Minibinder variants against a viral metagenome phosphatase-domain protein

The target is a tyrosine-specific protein phosphatase domain-containing protein from a viral metagenome.

Target sequence, possibly one domain of the protein: MSKIIYTKDKKLYLGDAFDANNEIFLQEKNINTIICVAEDAKITLKNSKITIYNYDLQDTYECNISLYFDEIFNIIHKHDVVLVHCVAGISRSASFVIAYLMKYYELSLKDAFLYVKRKRDRICPNKKFMTYLYEYEFKLFGENSLTYDECINLFYYT

Starting minibinder: MSERLREFLEDFQRNPGNFRLEDPEDIEELEANTAANGGKVVYTMKQMQKIFARAGFEGDEAFDAVLEAFDDQKRRQ

Folding the sequences together gives this model.
């Protein structure tokens, strides 16, 4: 799992379904909250005090993940050691982590994406999810750091 | 984190008013935000990154320190 935030007040991790079911990794990192944002990633933990939030979301253009940006922001913000995951930790979970960084740290979409990309090189939100992040940036700041075309192709500029 | 960066971070957290921005637009924004914050200095993330970069701190380690500085600033608000 990738370490996105590691401060005195917050540890935020981005990972895959294997990470979310690995009791050794979860215990070593002191994870107390898991946010699963994938309909196709089941958590099978049995002996855990970990709080689990499930959002059965698809990695498709028809799934409007932006409806959950603020709700999932509040959950991440509320807990101190959080894992956000989907199946591969590439698209769905990465999008929510980017949205969190934009809102809390007041980072542009460009800066938030590039920062998460440096911590987890494999991230690649699908183009529709990048569109939702583009719209979220405007909602938060009243302007965009990228053109729309730059945004949906941002992976290729890295 | 290097010891130099840790010491710089601690100084920034303890004495945020002792640091400077160079760009007029940043100075104007800082003054407006500080006034809105009851006269207590408050920086944006971009402004903190510039302050740390001017002191010679860049890259991932520096950015992690800036995240810590921002968290600390929020905690004090």
């Amino acid at each position: 799992m990738s370490k996105i935030i590691y401060t005195k007040d917050k540890k935020l991790y981005l990972g895959d379904a294997f990470d979310a079911n690995n009791e050794i990794f979860l215990q070593e990192k002191n994870i107390n909250t898991i946010i699963c944002v994938a309909e196709d990633a089941k958590i099978t933990l049995k002996n855990s005090k970990i709080t689990i939030y499930n959002y059965d979301l698809q990695d498709t253009y028809e799934c409007n993940i932006s409806l959950y940006f603020d709700e999932i922001f509040n959950i991440i913000h509320k807990h101190d050691v959080v894992l956000v995951h989907c199946v591969a930790g590439i698209s769905r979970s990465a999008s929510f982590v980017i949205a969190y960084l934009m809102k809390y740290y007041e980072l542009s979409l460009k800066d938030a994406f590039l920062y998460v990309k440096r911590k987890r090189d494999r991230i690649c939100p699908n183009k529709k999810f990048m569109t939702y992040l583009y719209e979220y940036e405007f909602k938060l700041f009243g302007e965009n750091s990228l053109t729309y075309d730059e945004c949906i192709n941002l992976f290729y500029y890295t | 984190m290097s010891e130099r960066l840790r010491e710089f971070l601690e100084d920034f957290q303890r004495n945020p008013g002792n640091f400077r921005l160079e760009d007029p637009e940043d100075i104007e924004e800082l003054e407006a935000n500080t006034a809105a914050n009851g006269g207590k200095v408050v920086y944006t993330m971009k402004q903190m990154q510039k302050i740390f970069a001017r002191a010679g701190f860049e890259g991932d380690e520096a950015f992690d320190a800036v995240l810590e500085a921002f968290d600390d600033q929020k905690r004090r608000q």

Every structure and binding effect described here is computed, and none has been measured.

1. Would leucine in place of the binder's Phe70 be predicted to mature affinity? No, it erodes predicted affinity sharply, and the starting design remains the incumbent. Phe70, on the binder's fourth helix, rests against the target's Tyr104 and Tyr105, whereas leucine reaches only Tyr105. The binder's Met45 also loses touch with Tyr105, and its Phe63 with the target's Leu107. A broad aromatic ring probably spans the two tyrosines in a way that a smaller, branched side chain cannot.

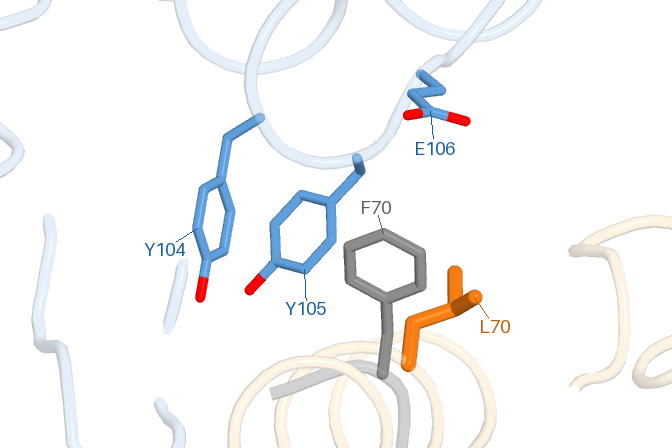
Leucine in place of Phe70 near the target's Tyr104, Tyr105 and Glu106, with the old side chain gray, the new one orange and target residues blue. Here and below, any dashes link polar atoms that lie close in one sampled model; the text follows the consensus of the predictions, so the two can differ.

2. Is glutamate in place of Phe70 predicted to strengthen or weaken binding? It is predicted to weaken it greatly, so the incumbent stands. Glutamate gives up both target tyrosines and finds no lasting partner. A few contacts form elsewhere, including a hydrogen bond from the binder's Gln49 to the backbone of the target's Tyr105, while others disappear. Since both a nonpolar and a charged replacement fare badly, the missing ring is the likely common cause.

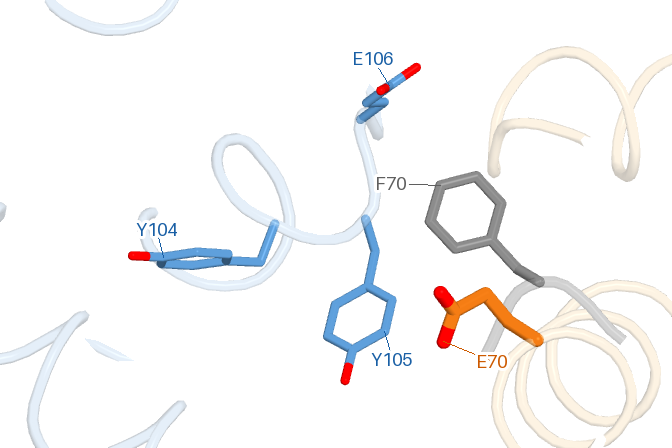
Glutamate in place of Phe70, with the target's Tyr104, Tyr105 and Glu106.

3. Do aspartate in place of Leu67 and glutamate in place of Lys74 sacrifice predicted binding strength? Yes, a great deal of it, and neither is kept. In the incumbent's fourth helix, Leu67 lies against the target's Tyr105 and Tyr115, while Lys74 touches Tyr104 and forms a salt bridge with Glu106. The variant cannot be placed on the target with confidence, so its contacts are unknown. Putting a charge against aromatic rings and turning an attraction into a repulsion could each do harm, but their shares cannot be separated.

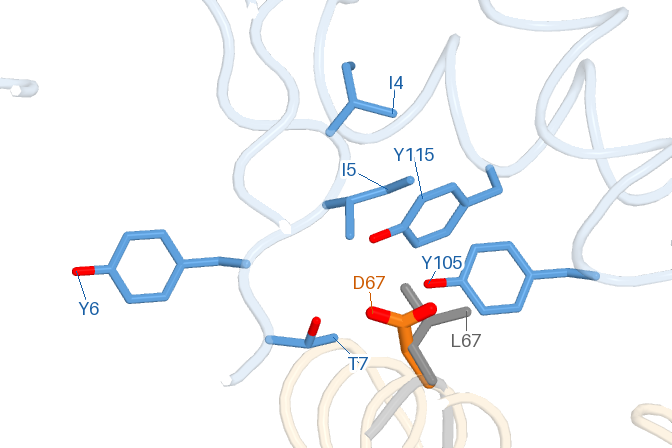
Aspartate in place of Leu67, with the variant overlaid on the earlier design's pose near the target's Thr7, Tyr105 and Tyr115.

4. Going by the predictions, would you keep or drop the variant with glycine in place of Leu67 and glutamine in place of Glu68? Drop it; predicted binding suffers. Glutamine preserves what Glu68 does, touching the target's Thr7 and Lys8 and hydrogen bonding to the Lys8 backbone. Glycine only grazes Thr7 and Tyr105, and the binder's Asp64 loses its bonds to the target's Tyr115 and Lys119. Glycine is the likelier culprit, since it removes a hydrophobic side chain and tends to destabilize helices, though it is not tested alone.

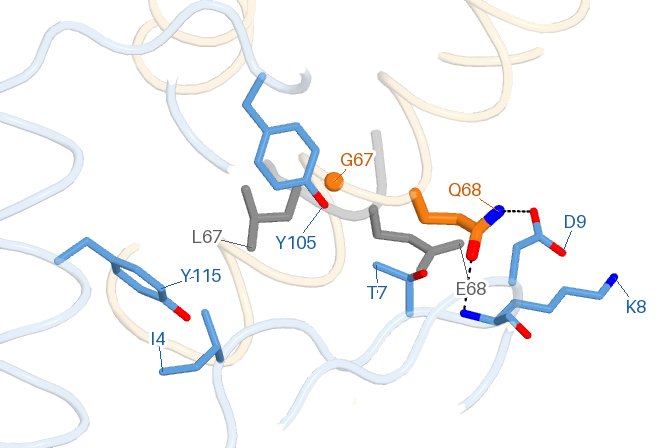
Glycine in place of Leu67 and glutamine in place of Glu68, with the target's Thr7, Lys8, Tyr105 and Tyr115.

5. How should the variant with glutamate in place of Asp64 rank against the incumbent in predicted binding? Above it, so it becomes the new incumbent. Asp64, on the fourth helix, hydrogen bonds to the target's Tyr115 and forms a salt bridge with Lys119. Glutamate keeps both interactions and also leans against Tyr115. Its extra methylene group plausibly adds reach and contact surface with no change in charge. The gain comes even though the binder's Lys74 loses its salt bridge to the target's Glu106.

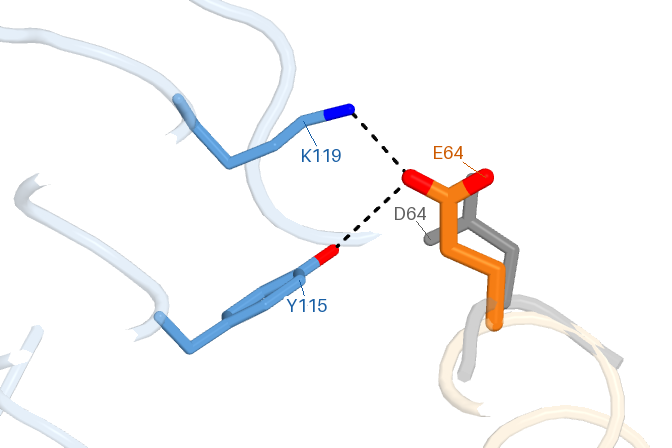
Glutamate in place of Asp64, with the target's Tyr115 and Lys119.

6. Would methionine in place of Phe63, together with phenylalanine in place of Leu67, be expected to mature affinity? Yes, predicted affinity rises, and both join Glu64 in the incumbent. These positions lie one helical turn apart. Phe63 touches the target's Leu107 and Tyr115, while methionine touches just Tyr115. Leu67 by now contacts only Tyr105, but phenylalanine reaches Tyr105, Leu107 and Tyr115 together. A ring at 67 may fill this hydrophobic patch better, with flexible methionine making room, but the credit belongs to the pair.

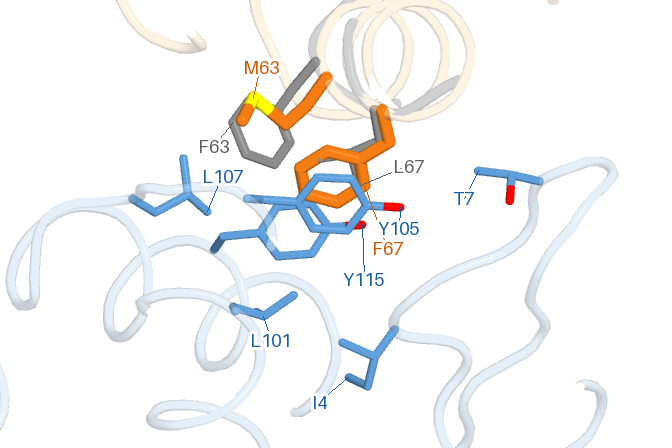
Methionine in place of Phe63 and phenylalanine in place of Leu67, with the target's Tyr105, Leu107 and Tyr115.

7. Is isoleucine in place of Gln13 predicted to strengthen or weaken binding? Neither; predicted binding stays about the same, and the incumbent keeps glutamine. Position 13 is on the binder's first helix, and neither side chain makes lasting contact with the target. The added hydrophobic surface presumably has nothing on the target to cover.

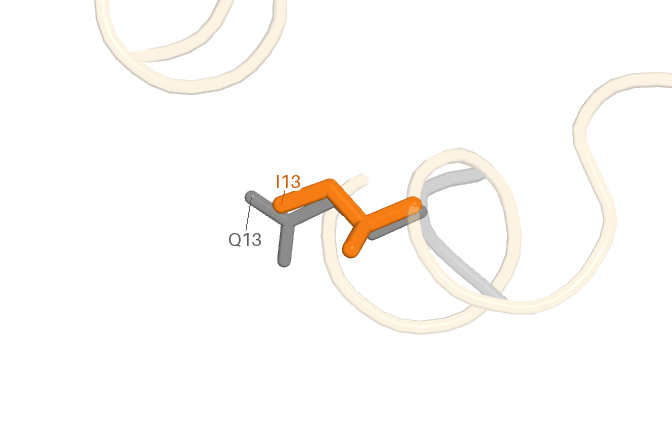
Isoleucine in place of Gln13, with no target residue near enough to be drawn.

8. Does glutamine in place of Asp60 sacrifice predicted binding strength? No, strength is roughly preserved, but without a gain the incumbent stays. Asp60, on the fourth helix, forms a salt bridge with the target's Arg118. Glutamine loses that charge pairing, yet still touches Arg118, rests against Tyr115 and hydrogen bonds to its backbone. The binder's Phe67 also picks up the target's Leu101. The new contacts seem to offset the lost bridge.

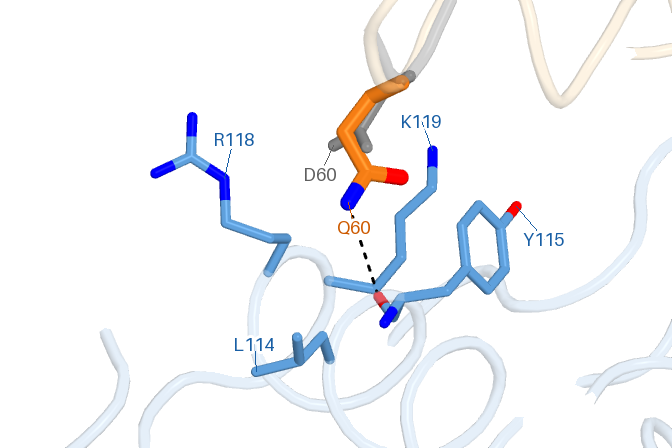
Glutamine in place of Asp60, with the target's Tyr115, Arg118 and Lys119.

9. On predicted binding, would you keep or drop leucine in place of Asp71? Drop it; modelled binding suffers badly. Asp71, on the fourth helix, hydrogen bonds to the target's Thr7, Tyr104 and Tyr105, although it sits near the like-charged Asp9. Leucine cannot make those bonds and only brushes Tyr105. The binder's Glu68 also lets go of the target's Lys8, and its Phe70 of Tyr104. The hydrogen bonds appear to be worth much more than any relief from charge repulsion.

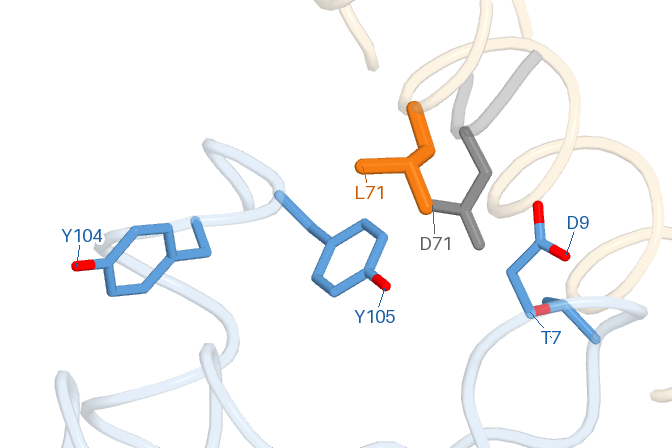
Leucine in place of Asp71, with the target's Thr7, Asp9, Tyr104 and Tyr105.

10. Where does the variant with tryptophan in place of Met45 and methionine in place of Lys74 rank in predicted binding? Below the incumbent, which is retained. On the third helix, tryptophan meets the same target residues as Met45, Tyr105 and Leu107, so its bulk brings no new partner. Lys74 only skims the target's Tyr104 and Glu106, and methionine only Tyr104. The binder's Asp71 loses its hydrogen bond to Tyr104, and its Phe70 loses Glu106. These indirect losses may explain the decline, but neither replacement can be singled out.

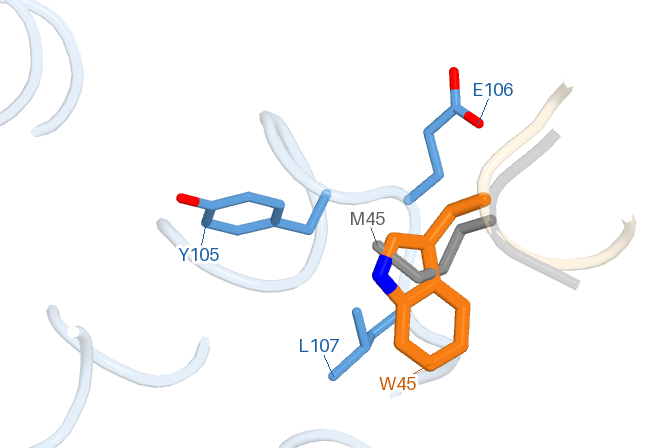
Tryptophan in place of Met45, with the target's Tyr105, Glu106 and Leu107.

11. Would tryptophan in place of Met63, with aspartate in place of Glu64, be predicted to mature affinity? No, predicted affinity erodes, and both are set aside. Tryptophan adds the target's Leu107 to methionine's contact with Tyr115, but the binder's Phe67 exchanges Leu107 for Leu101, and its Asp71 loses the bond to Tyr104. Aspartate keeps the salt bridge to the target's Lys119. The large ring may crowd Phe67, though undoing the favorable replacement of variant 5 could account for the loss by itself.

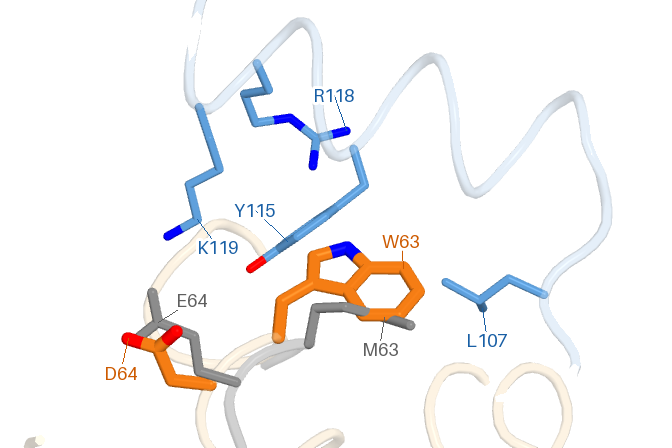
Tryptophan in place of Met63 and aspartate in place of Glu64, with the target's Leu107, Tyr115 and Lys119.

12. Are lysine in place of Glu64 and leucine in place of Phe70 predicted to strengthen or weaken binding? They are predicted to weaken it greatly, leaving the incumbent as it is. The salt bridge to the target's Lys119 gives way to two positive charges side by side. Leucine keeps only Tyr105, where Phe70 also touches the target's Tyr104 and Glu106. Leucine alone is very costly in variant 1, so the further cost of lysine is chemically plausible but not established.

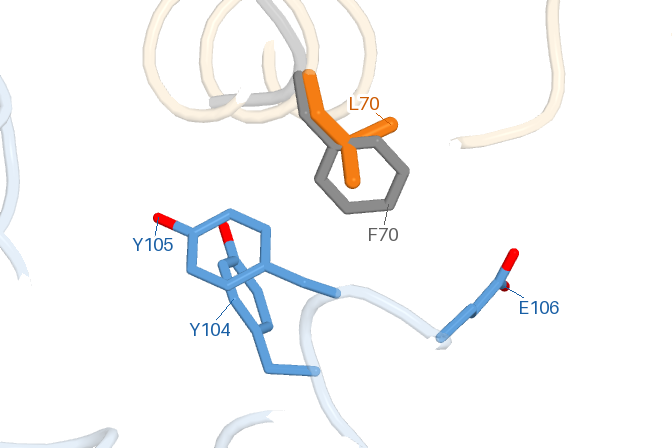
Leucine in place of Phe70, with the target's Tyr104, Tyr105 and Glu106.

13. Do proline in place of Met45 and arginine in place of Gln49 sacrifice predicted binding strength? No, strength is predicted to improve, and both enter the incumbent. Both sit on the third helix. Met45 contacts the target's Tyr105 and Leu107, while proline contacts Tyr105 and Glu106. Gln49 hardly reaches Leu107, but arginine lies against it and hydrogen bonds to the backbone of Tyr105 and Glu106. The binder's Asp60 and Glu64 also engage the target's Tyr115. Arginine's long side chain suits backbone carbonyls, and compact proline may leave it room, though neither is tested alone.

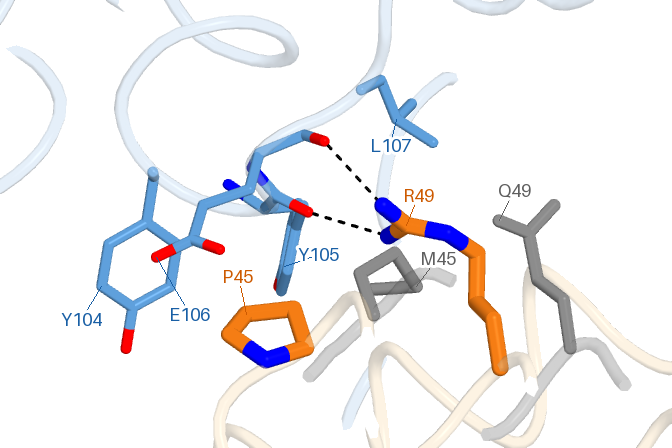
Proline in place of Met45 and arginine in place of Gln49, with the target's Tyr104, Tyr105, Glu106 and Leu107.

14. Would the predictions have you keep or drop tryptophan in place of Glu64 with serine in place of Asp72? Drop the pair; predicted binding suffers. Tryptophan retains a hydrogen bond to the target's Tyr115 and spreads over Lys3, Tyr6, Tyr115 and Lys119. It cannot form Glu64's salt bridge to Lys119, although the binder's Asp60 takes one up. Position 72 merely grazes the target's Asp9 either way. A wider footprint seems a poor substitute for the acid at 64, but serine may contribute to the loss.

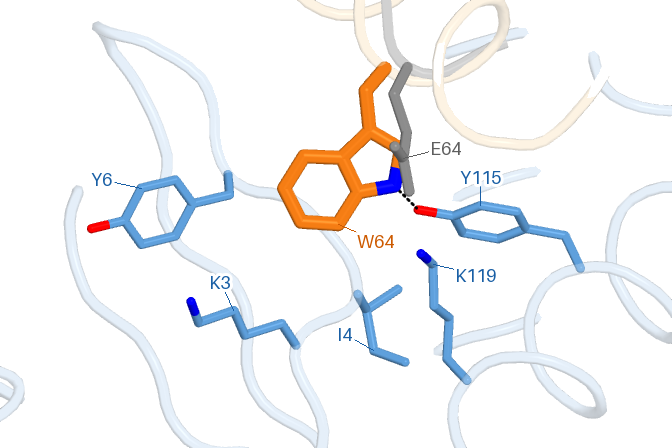
Tryptophan in place of Glu64, with the target's Lys3, Tyr6, Tyr115 and Lys119.

15. How should tyrosine in place of Arg49 be ranked in predicted binding? About level with the incumbent, which keeps arginine. Tyrosine preserves the contact with the target's Leu107 and the hydrogen bond to the Tyr105 backbone, but not the one to Glu106. The binder's Lys46 makes a backbone hydrogen bond with Glu106 instead and also touches the target's Phe141. Reach and a hydrogen bond donor may matter more at 49 than positive charge.

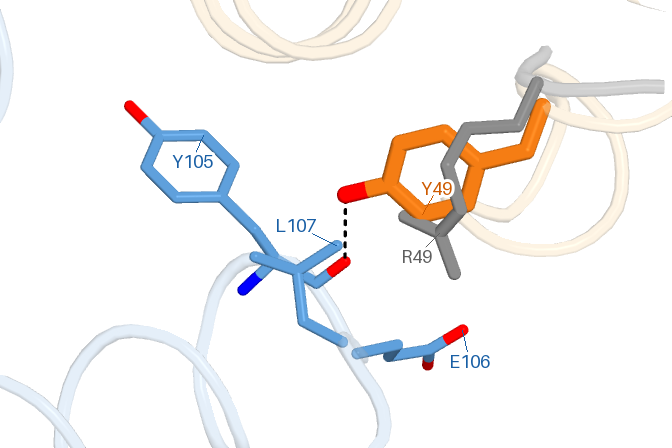
Tyrosine in place of Arg49, with the target's Tyr105, Glu106 and Leu107.

16. Would lysine in place of Pro45, with aspartate in place of Glu64, be expected to mature affinity? No, predicted affinity erodes severely, and the incumbent stands. Lysine trades proline's contact with the target's Glu106 for Tyr104, hydrogen bonding to its backbone while still touching Tyr105. Meanwhile the binder's Arg49 loses both backbone bonds and its hold on Leu107. Aspartate keeps its bonds to the target's Tyr115 and Lys119 but no longer leans on Tyr115. Lysine may displace or repel the nearby arginine, with the shorter acid adding to the cost.

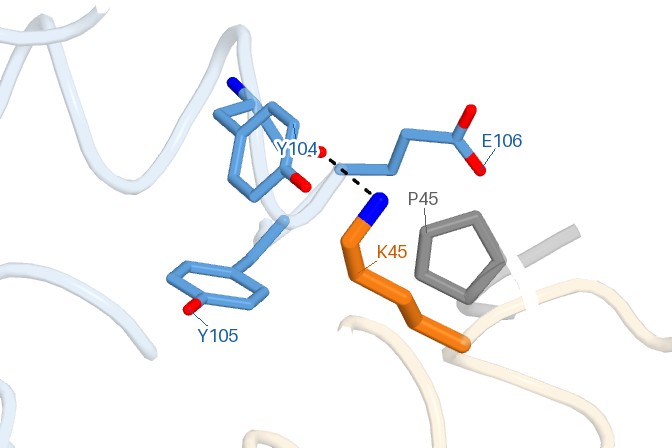
Lysine in place of Pro45, with the target's Tyr104, Tyr105 and Glu106.

The best design overall is variant 13, which carries Pro45, Arg49, Met63, Glu64 and Phe67. It is predicted to bind far better than the starting design, and its interface is modelled with confidence.

Final sequence: MSERLREFLEDFQRNPGNFRLEDPEDIEELEANTAANGGKVVYTPKQMRKIFARAGFEGDEAMEAVFEAFDDQKRRQ

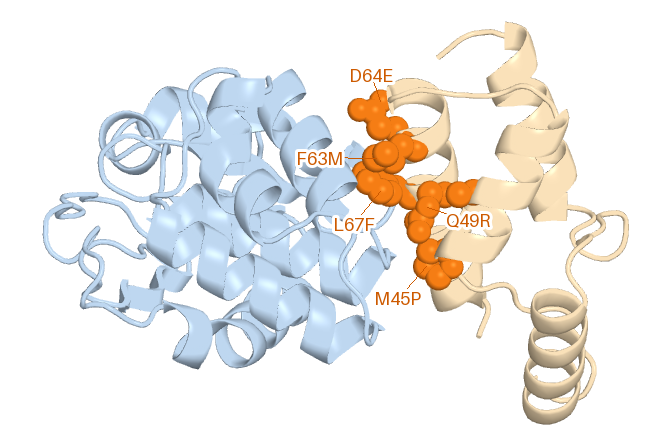
The final complex, with the target pale blue, the binder pale orange and side chains that differ from the start as orange spheres.

The predictions favor a binder whose fourth helix covers the target's Tyr104, Tyr105, Leu107 and Tyr115 with aromatic rings: phenylalanine at 70, and phenylalanine at 67 paired with methionine at 63. Around this core they favor aspartate at 71 to hydrogen bond with the target's Thr7, Tyr104 and Tyr105, and glutamate at 64 to reach its Tyr115 and Lys119. On the third helix they favor proline at 45 together with a long hydrogen bond donor at 49, arginine or tyrosine, directed at the target's backbone around Tyr105. Binder position 60 accepts aspartate or glutamine beside the target's Arg118, while position 13 makes little difference.

The predictions argue most directly against losing the ring at 70 or putting leucine at 71. With less certainty, because the replacements come in pairs, they also disfavor glycine or aspartate at 67, lysine at 45 or 64, and tryptophan at 45, 63 or 64.